Student: A proline at the start of a short helix sits among the aromatic side chains of an antibody Fv. It belongs to our target, the E3 SUMO-protein ligase pli1 of Schizosaccharomyces pombe.

The target sequence is: YSRPFAPVVHSRIRFRKSPFYDILEQFNAPFVVPACVGTRNTISFSFHVTPPALSKLLNDPKQYRVYLFSTPSETIGFGNCLMEFPTPQMELRINNQVAHANYRRLKGKPGTTNPADITDLVSKYAGPPGNNVVIYYMNSTKSYSVVVCFVKVY

The starting Fv is: VH: EVQLVESGGGLVQPGGSLRLSCAASGFTFSDYYIHWVRQAPGKGLEWVAYITPYSGWTRYADSVKGRFTISADTSKNTAYLQMNSLRAEDTAVYYCARWRYRAFDIWGQGTLVTVSS VL: DIQMTQSPSSLSASVGDRVTITCRASQSISSYVAWYQQKPGKAPKLLIYKASSLQSGVPSRFSGSRSGTDFTLTISSLQPEDFATYYCQQYDNLPYTFGQGTKVEIK

Backbone model:
Amino acid sequence: YSRPFAPVVHSRIRFRKSPFYDILEQFNAPFVVPACVGTRNTISFSFHVTPPALSKLLNDPKQYRVYLFSTPSETIGFGNCLMEFPTPQMELRINNQVAHANYRRLKGKPGTTNPADITDLVSKYAGPPGNNVVIYYMNSTKSYSVVVCFVKVY
Amino acid sequence: EVQLVESGGGLVQPGGSLRLSCAASGFTFSDYYIHWVRQAPGKGLEWVAYITPYSGWTRYADSVKGRFTISADTSKNTAYLQMNSLRAEDTAVYYCARWRYRAFDIWGQGTLVTVSS
Amino acid sequence: DIQMTQSPSSLSASVGDRVTITCRASQSISSYVAWYQQKPGKAPKLLIYKASSLQSGVPSRFSGSRSGTDFTLTISSLQPEDFATYYCQQYDNLPYTFGQGTKVEIK
């Protein structure tokens, strides 16, 4: 059973700074991916691309990207969150297309996982793109909070 | 041929309510973000809010959040700005404008809202 | 919020003059700045987008440029129809913010 967004407690997740990108905007309230042991689960949420973000994505696609981030839900109130997917046994779909992401940690160390670059799957039509995120997963021992962010890459 | 037309402005007392309309023609309404931008008499421009007409996503300036609600009716190609708890500082000409990925390329003519005792 | 500070507030110039209006952002932003012309009683009209791109149908005497946080609108040879107030606008981030305007008057 999945938990809806918490409307007032943690509207923005503060991730550890990276030398490779700046987070410019978070598109959605943190979406909870519940723990799931011994079963498969499917959950989904939506986000939209804001007007200034769409302008940059269409005009400067090498510099501006859309990344999907995940971190254990228990940590989001403390700041300096580390990027971590719920489980390597997951599939991420954006607008019904499979996203390419590396879900594994290097030797199980926290903070060694990159966010998923979903830019090429995000709708870039003129007008307001609604985007659907579907997560298929199993064997996640914790709840995770997921956000989609607009980033500038270096 | 591409046109936005605002209506619904007028004189209202502080604390009152007013609903503005923005009627679109000559373009595919659902392809654009529709924004409201206001201009106090003799002053500059201030962004107010936008809506994605088909999907219904909205954002508001902090100065109006909680008091104004933007909506759209795609069957009528019309966006609306419901303004509640009006204050003297809301006195302005209200423009609607369309946005895709460039700047505001099409604006309506504006409708005047005066909030005064 | 990003503040856009426009200068000068007003200017007087003769037909044929070169006119320059400057807009400074309060923090580092990209080239997502637009320029608008507004005549009395009329809606703003888009002139320039992305700092230097000329909107379709706008005369080539209008141009825009960027140096750091300074954005400039130039009218190379002022015409009688160019009497108006000019506004810059950043669209690098929400909320969108505008400069306070520059009123251009003929001597």

How do they meet?

Tutor: Every structure and binding effect here is predicted by computation, and none is measured at the bench. HC and LC mark the binder's heavy and light chains, numbered sequentially rather than by an antibody scheme.

Your proline, target Pro51, lies against HC Tyr33, His35, Tyr50 and Trp99. The HC also reaches the target loops around His48 and Pro128, while the LC follows the helix from Pro52 toward Asp60.

Student: What happens in the first step, HC p.Thr52Ile with HC p.Trp57Tyr?

Tutor: Predicted affinity falls sharply, so the starting design remains the current lead. HC Thr52 originally rests on target Pro128, and HC Trp57 covers target Ser46, Phe47 and His48. The variant cannot be placed reliably, so there are no new contacts to interpret, and this step cannot divide the blame.

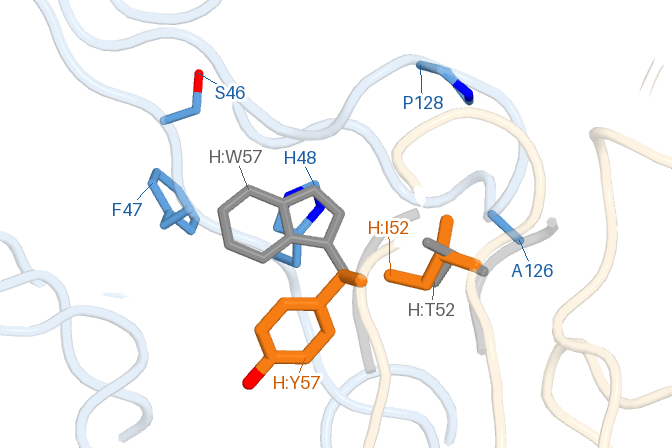
HC p.Thr52Ile and p.Trp57Tyr are shown with old side chains in gray, new ones in orange, and target residues, including Phe47, His48 and Pro128, in blue. These views use one predicted model apiece and draw its polar contacts as dashes; the text counts only contacts that most of the models share.

Student: And HC p.Ser30Asn?

Tutor: It ranks about the same and is not kept. Serine only grazes target Gly127 and Pro128, and asparagine grazes Ala126 and Pro128. Nearby contacts shift, but either small polar residue seems acceptable at this edge.

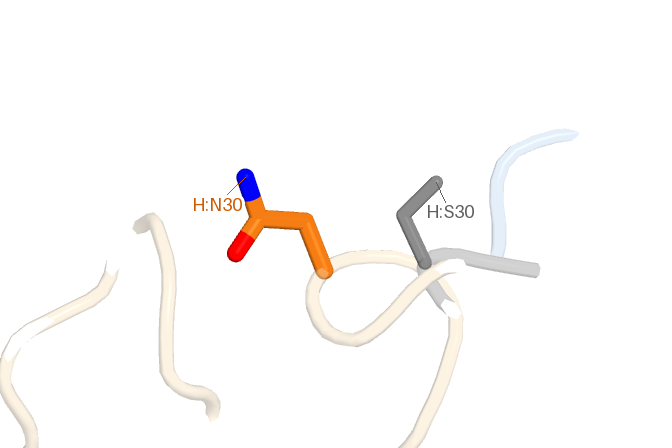
HC p.Ser30Asn is shown, with no target residue near enough to draw.

Student: What about HC p.Trp57Tyr with HC p.Arg100Leu?

Tutor: Predicted affinity rises, and this becomes the current lead. HC Tyr57 keeps target His48 from the tryptophan's broader footprint. In HC CDR3, Leu100 lies against target Tyr125, whereas arginine meets Ala126, and HC Ser30 gains a backbone hydrogen bond to target Gly127.

Neither substitution can claim the gain alone. Since tyrosine is tolerated here, though, HC Ile52 becomes the likelier culprit in the first step.

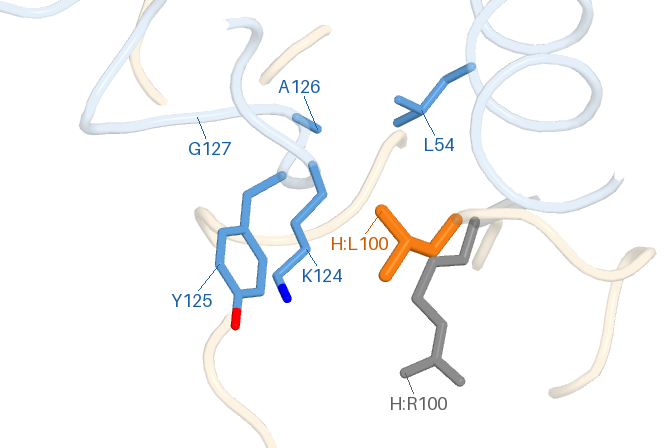
HC p.Arg100Leu appears beside target Leu54, Tyr125 and Ala126.

Student: How do HC p.Asp31Gly, HC p.Tyr54Trp and LC p.Tyr32His fare?

Tutor: The combination ranks worse and is dropped. HC Gly31 gives up aspartate's packing on target Tyr125 and its backbone hydrogen bond to Ala126. LC His32 still touches target Lys56, but hydrogen-bonds to Ser55 instead of Asp60. HC Trp54 extends tyrosine's contact with target Pro128 across Ala126 to Gly130. The lost polar contacts may outweigh that wider coverage.

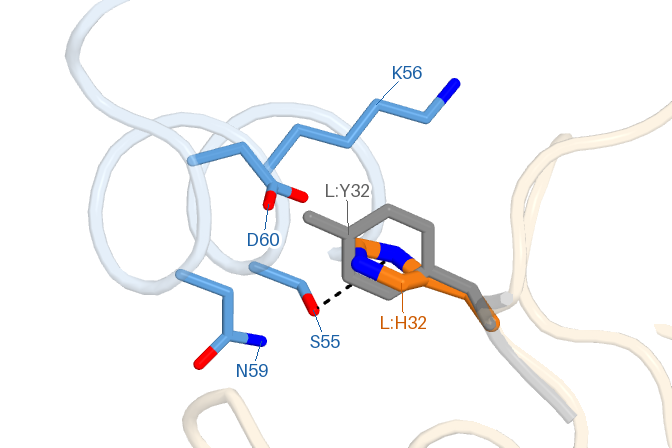
LC p.Tyr32His is drawn with target Ser55, Lys56, Asn59 and Asp60.

Student: What comes of HC p.Leu100Ser with HC p.Arg102Asn?

Tutor: Predicted affinity is essentially unchanged, and the current lead stays. HC Ser100 loses leucine's contact with target Tyr125. The amide of HC Asn102 hydrogen-bonds to target Asn59, where arginine has no lasting partner. HC Tyr101 also gains contacts with target Leu54, Tyr125 and Ala126, while HC Tyr50 loses its bond to target His48. The gains and losses plausibly cancel.

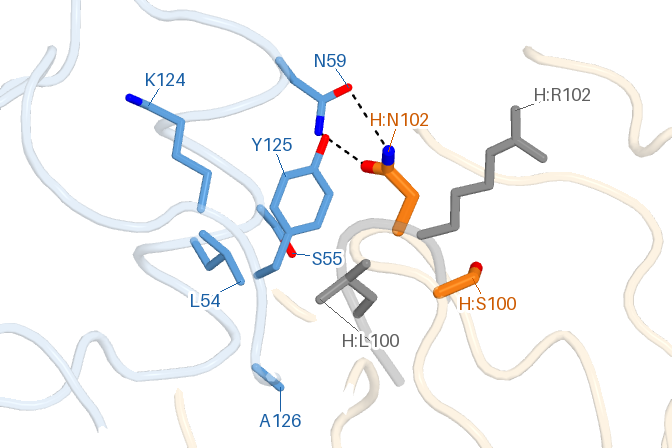
HC p.Leu100Ser and p.Arg102Asn appear with target Leu54, Asn59 and Tyr125.

Student: And HC p.Tyr54Leu, HC p.Arg59Leu and LC p.Leu94Ile?

Tutor: Predicted affinity decreases, so none is carried forward. HC Arg59 forms a salt bridge with target Glu25, and leucine leaves that acid without its partner. HC Leu54 spreads from target Pro128 to Gly127 and Pro129, and LC Ile94 touches target Pro51 as well as Pro52. The missing charge pair is a reasonable suspect, though it is not tested separately.

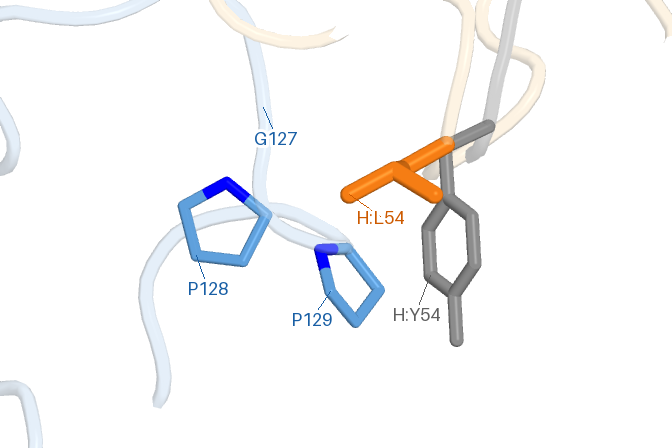
HC p.Tyr54Leu is shown by target Gly127, Pro128 and Pro129.

Student: Suppose HC p.Leu100Ser and HC p.Arg102Asn come with LC p.Asn93Asp?

Tutor: That design ranks better, and all three enter the current lead. Again HC Ser100 lets go of target Tyr125 and HC Asn102 bonds to target Asn59. Because that pair alone is neutral, the difference points to LC Asp93, at least in this background.

Contacts don't explain why, since asparagine and aspartate both merely brush target Pro52. Longer-range attraction to target Lys56 is one possibility.

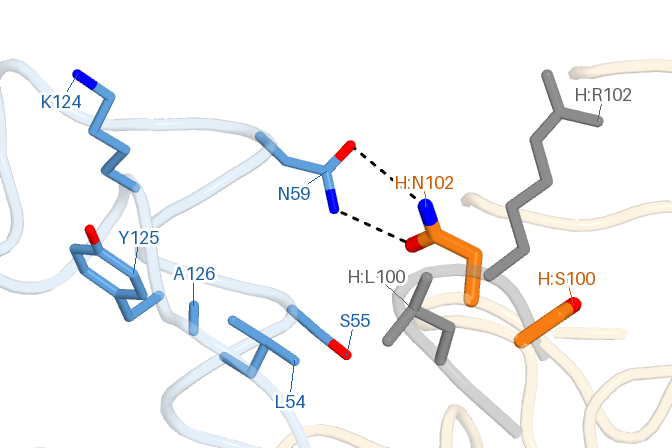
HC p.Leu100Ser and p.Arg102Asn are drawn near target Ser55, Asn59, Tyr125 and Ala126.

Student: What does LC p.Asp92Gln do?

Tutor: Predicted affinity holds steady, and aspartate stays. Glutamine preserves the backbone hydrogen bond to target Lys56 but, being neutral, loses the salt bridge. The bridge from LC Lys50 to target Asp60 also goes, while LC Tyr32 gains packing along the helix. These charge pairs appear replaceable.

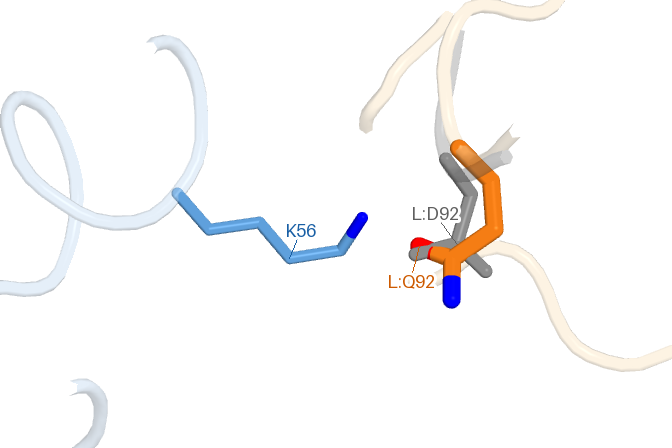
LC p.Asp92Gln is shown with target Lys56.

Student: How about HC p.Ser30Ile with HC p.Tyr57Ser?

Tutor: Predicted affinity falls, and both are discarded. HC Ile30 reaches target Pro128 from a previously unengaged position. HC Ser57 retains target His48 but loses Phe47, and HC Tyr50 no longer hydrogen-bonds to that histidine. An aromatic ring at HC 57 may support this patch better, although the isoleucine could also be responsible.

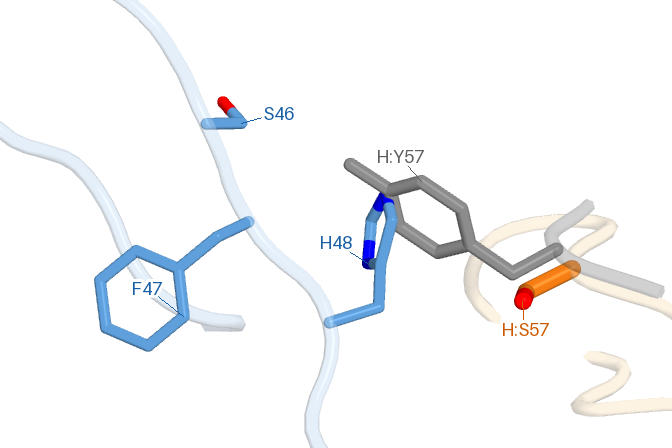
HC p.Tyr57Ser appears with target Ser46, Phe47 and His48.

Student: And LC p.Tyr96Phe?

Tutor: It ranks level with the current lead and is not adopted. Either ring sits against target Pro51 and Pro52. Aromatic faces suit proline rings, and the hydroxyl seems to add little.

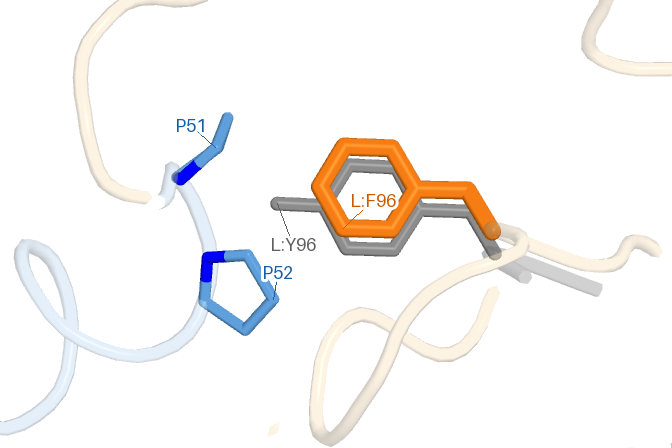
LC p.Tyr96Phe is drawn beside target Pro51 and Pro52.

Student: What follows from HC p.Ser55Thr, LC p.Ser28Asp and LC p.Ser31Asn?

Tutor: Predicted affinity increases, making this the current lead. HC Thr55 trades serine's hydrogen bond to the target Pro128 backbone for a glancing touch on His48. Neither LC position holds a contact before or after.

Elsewhere, HC Asp31 gains packing and a hydrogen bond with target Tyr125, and HC Thr52 meets target His48, though HC Tyr57 loses target Phe47. The benefit may be indirect, and it cannot be assigned to one substitution.

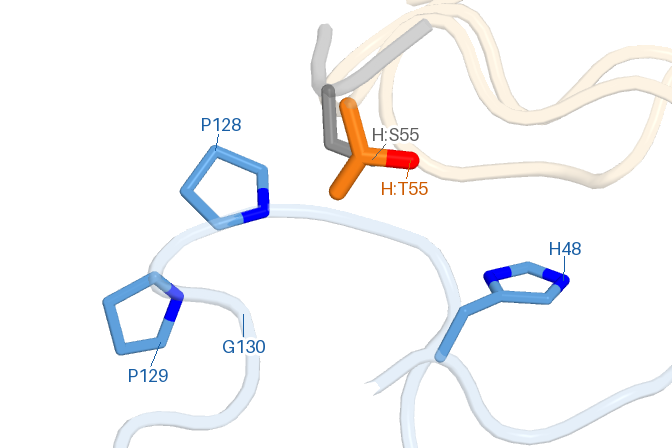
HC p.Ser55Thr is shown with target His48, Pro128, Pro129 and Gly130.

Student: What about HC p.Asp31Ile with HC p.Trp99Leu?

Tutor: This ranks far worse and is set aside. In the current lead, HC Asp31 bonds to target Tyr125, while HC Trp99 only skims target Pro51 and Ser55. No trustworthy bound arrangement emerges for the variant. Isoleucine lacks a polar side chain, and the tryptophan might brace the binder's loops, but both explanations are conjecture.

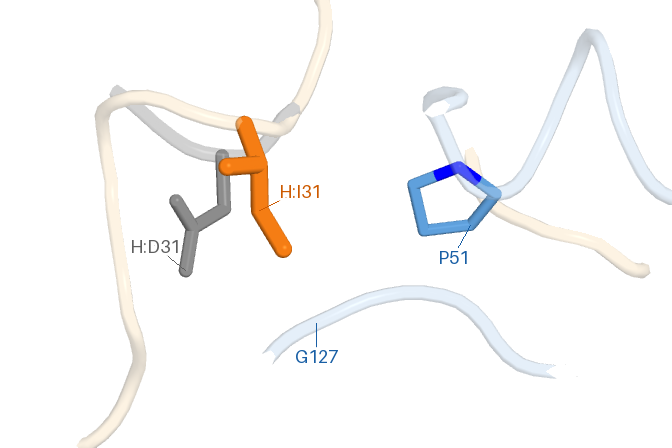
HC p.Asp31Ile is shown with target Pro51 and Gly127, the old binder overlaid on the new pose.

Student: How do HC p.Tyr33Phe and HC p.His35Met compare?

Tutor: Predicted affinity is about the same, so the current lead stands. HC Phe33 loses the hydrogen bond to the target Val49 backbone, keeps Pro51, Leu54 and Ala126, and adds His48. HC Met35 settles against target Pro51, which histidine hardly reaches. Added packing may offset the lost bond and the release of target Tyr125 by HC Asp31.

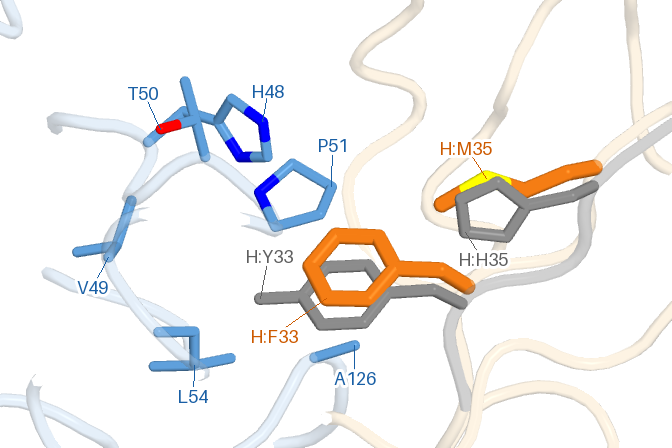
HC p.Tyr33Phe and p.His35Met appear with target His48, Val49, Pro51 and Leu54.

Student: And LC p.Ser30Asn with LC p.Lys50Arg?

Tutor: The ranking hardly moves, and neither is kept. LC Asn30 comes just within reach of target Asp60, Gln63 and Tyr64, where serine makes no stable contact. LC Arg50 leans on target Asn59 as lysine does, consistent with exchanging one long, positive side chain for another.

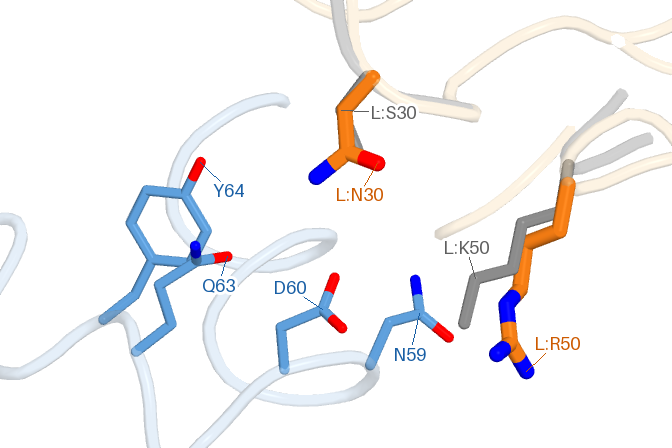
LC p.Ser30Asn and p.Lys50Arg are drawn with target Asn59, Asp60, Gln63 and Tyr64.

Student: Which design is best overall?

Tutor: The one carrying HC p.Ser55Thr, p.Trp57Tyr, p.Arg100Ser and p.Arg102Asn, with LC p.Ser28Asp, p.Ser31Asn and p.Asn93Asp. It ranks far better than the start, and its interface is confidently predicted.

Its sequence is: VH: EVQLVESGGGLVQPGGSLRLSCAASGFTFSDYYIHWVRQAPGKGLEWVAYITPYTGYTRYADSVKGRFTISADTSKNTAYLQMNSLRAEDTAVYYCARWSYNAFDIWGQGTLVTVSS VL: DIQMTQSPSSLSASVGDRVTITCRASQDISNYVAWYQQKPGKAPKLLIYKASSLQSGVPSRFSGSRSGTDFTLTISSLQPEDFATYYCQQYDDLPYTFGQGTKVEIK

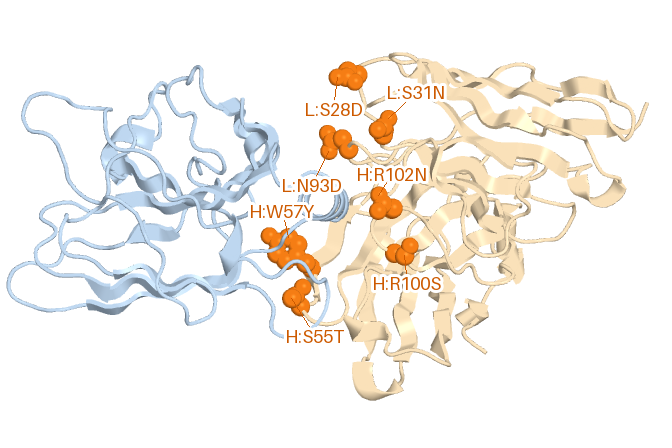
The whole final complex shows the target in pale blue and the binder in pale orange, with side chains that differ from the start as orange spheres.

Student: So what does this target want from a binder?

Tutor: The predictions favor aromatic and nonpolar cover for target Pro51 and Pro52, supplied by HC Tyr33 and Tyr50 and by LC Leu94 and Tyr96. Phenylalanine also serves at LC 96, and at HC 33 alongside Met35. Further rings flank this center: HC Tyr57 on target His48, HC Tyr54 along the target Pro128 loop, and HC Tyr101 on target Leu54, Leu58 and Ala126.

Around them, the favored design pairs HC Arg59 with target Glu25, HC Asp31 with target Tyr125, HC Asn102 with target Asn59, and LC Tyr32 with target Asp60. Aspartate is preferred to asparagine at LC 93, while the charge at LC 92 appears optional.

The predictions disfavor the combinations that put isoleucine at HC 52, shrink HC 57 to serine, or replace HC Asp31, Tyr54, Arg59 or Trp99, or LC Tyr32, though none of these effects is isolated. Above all, they caution against giving up the polar contacts of HC Arg59 or LC Tyr32 for broader packing on the target Pro128 loop.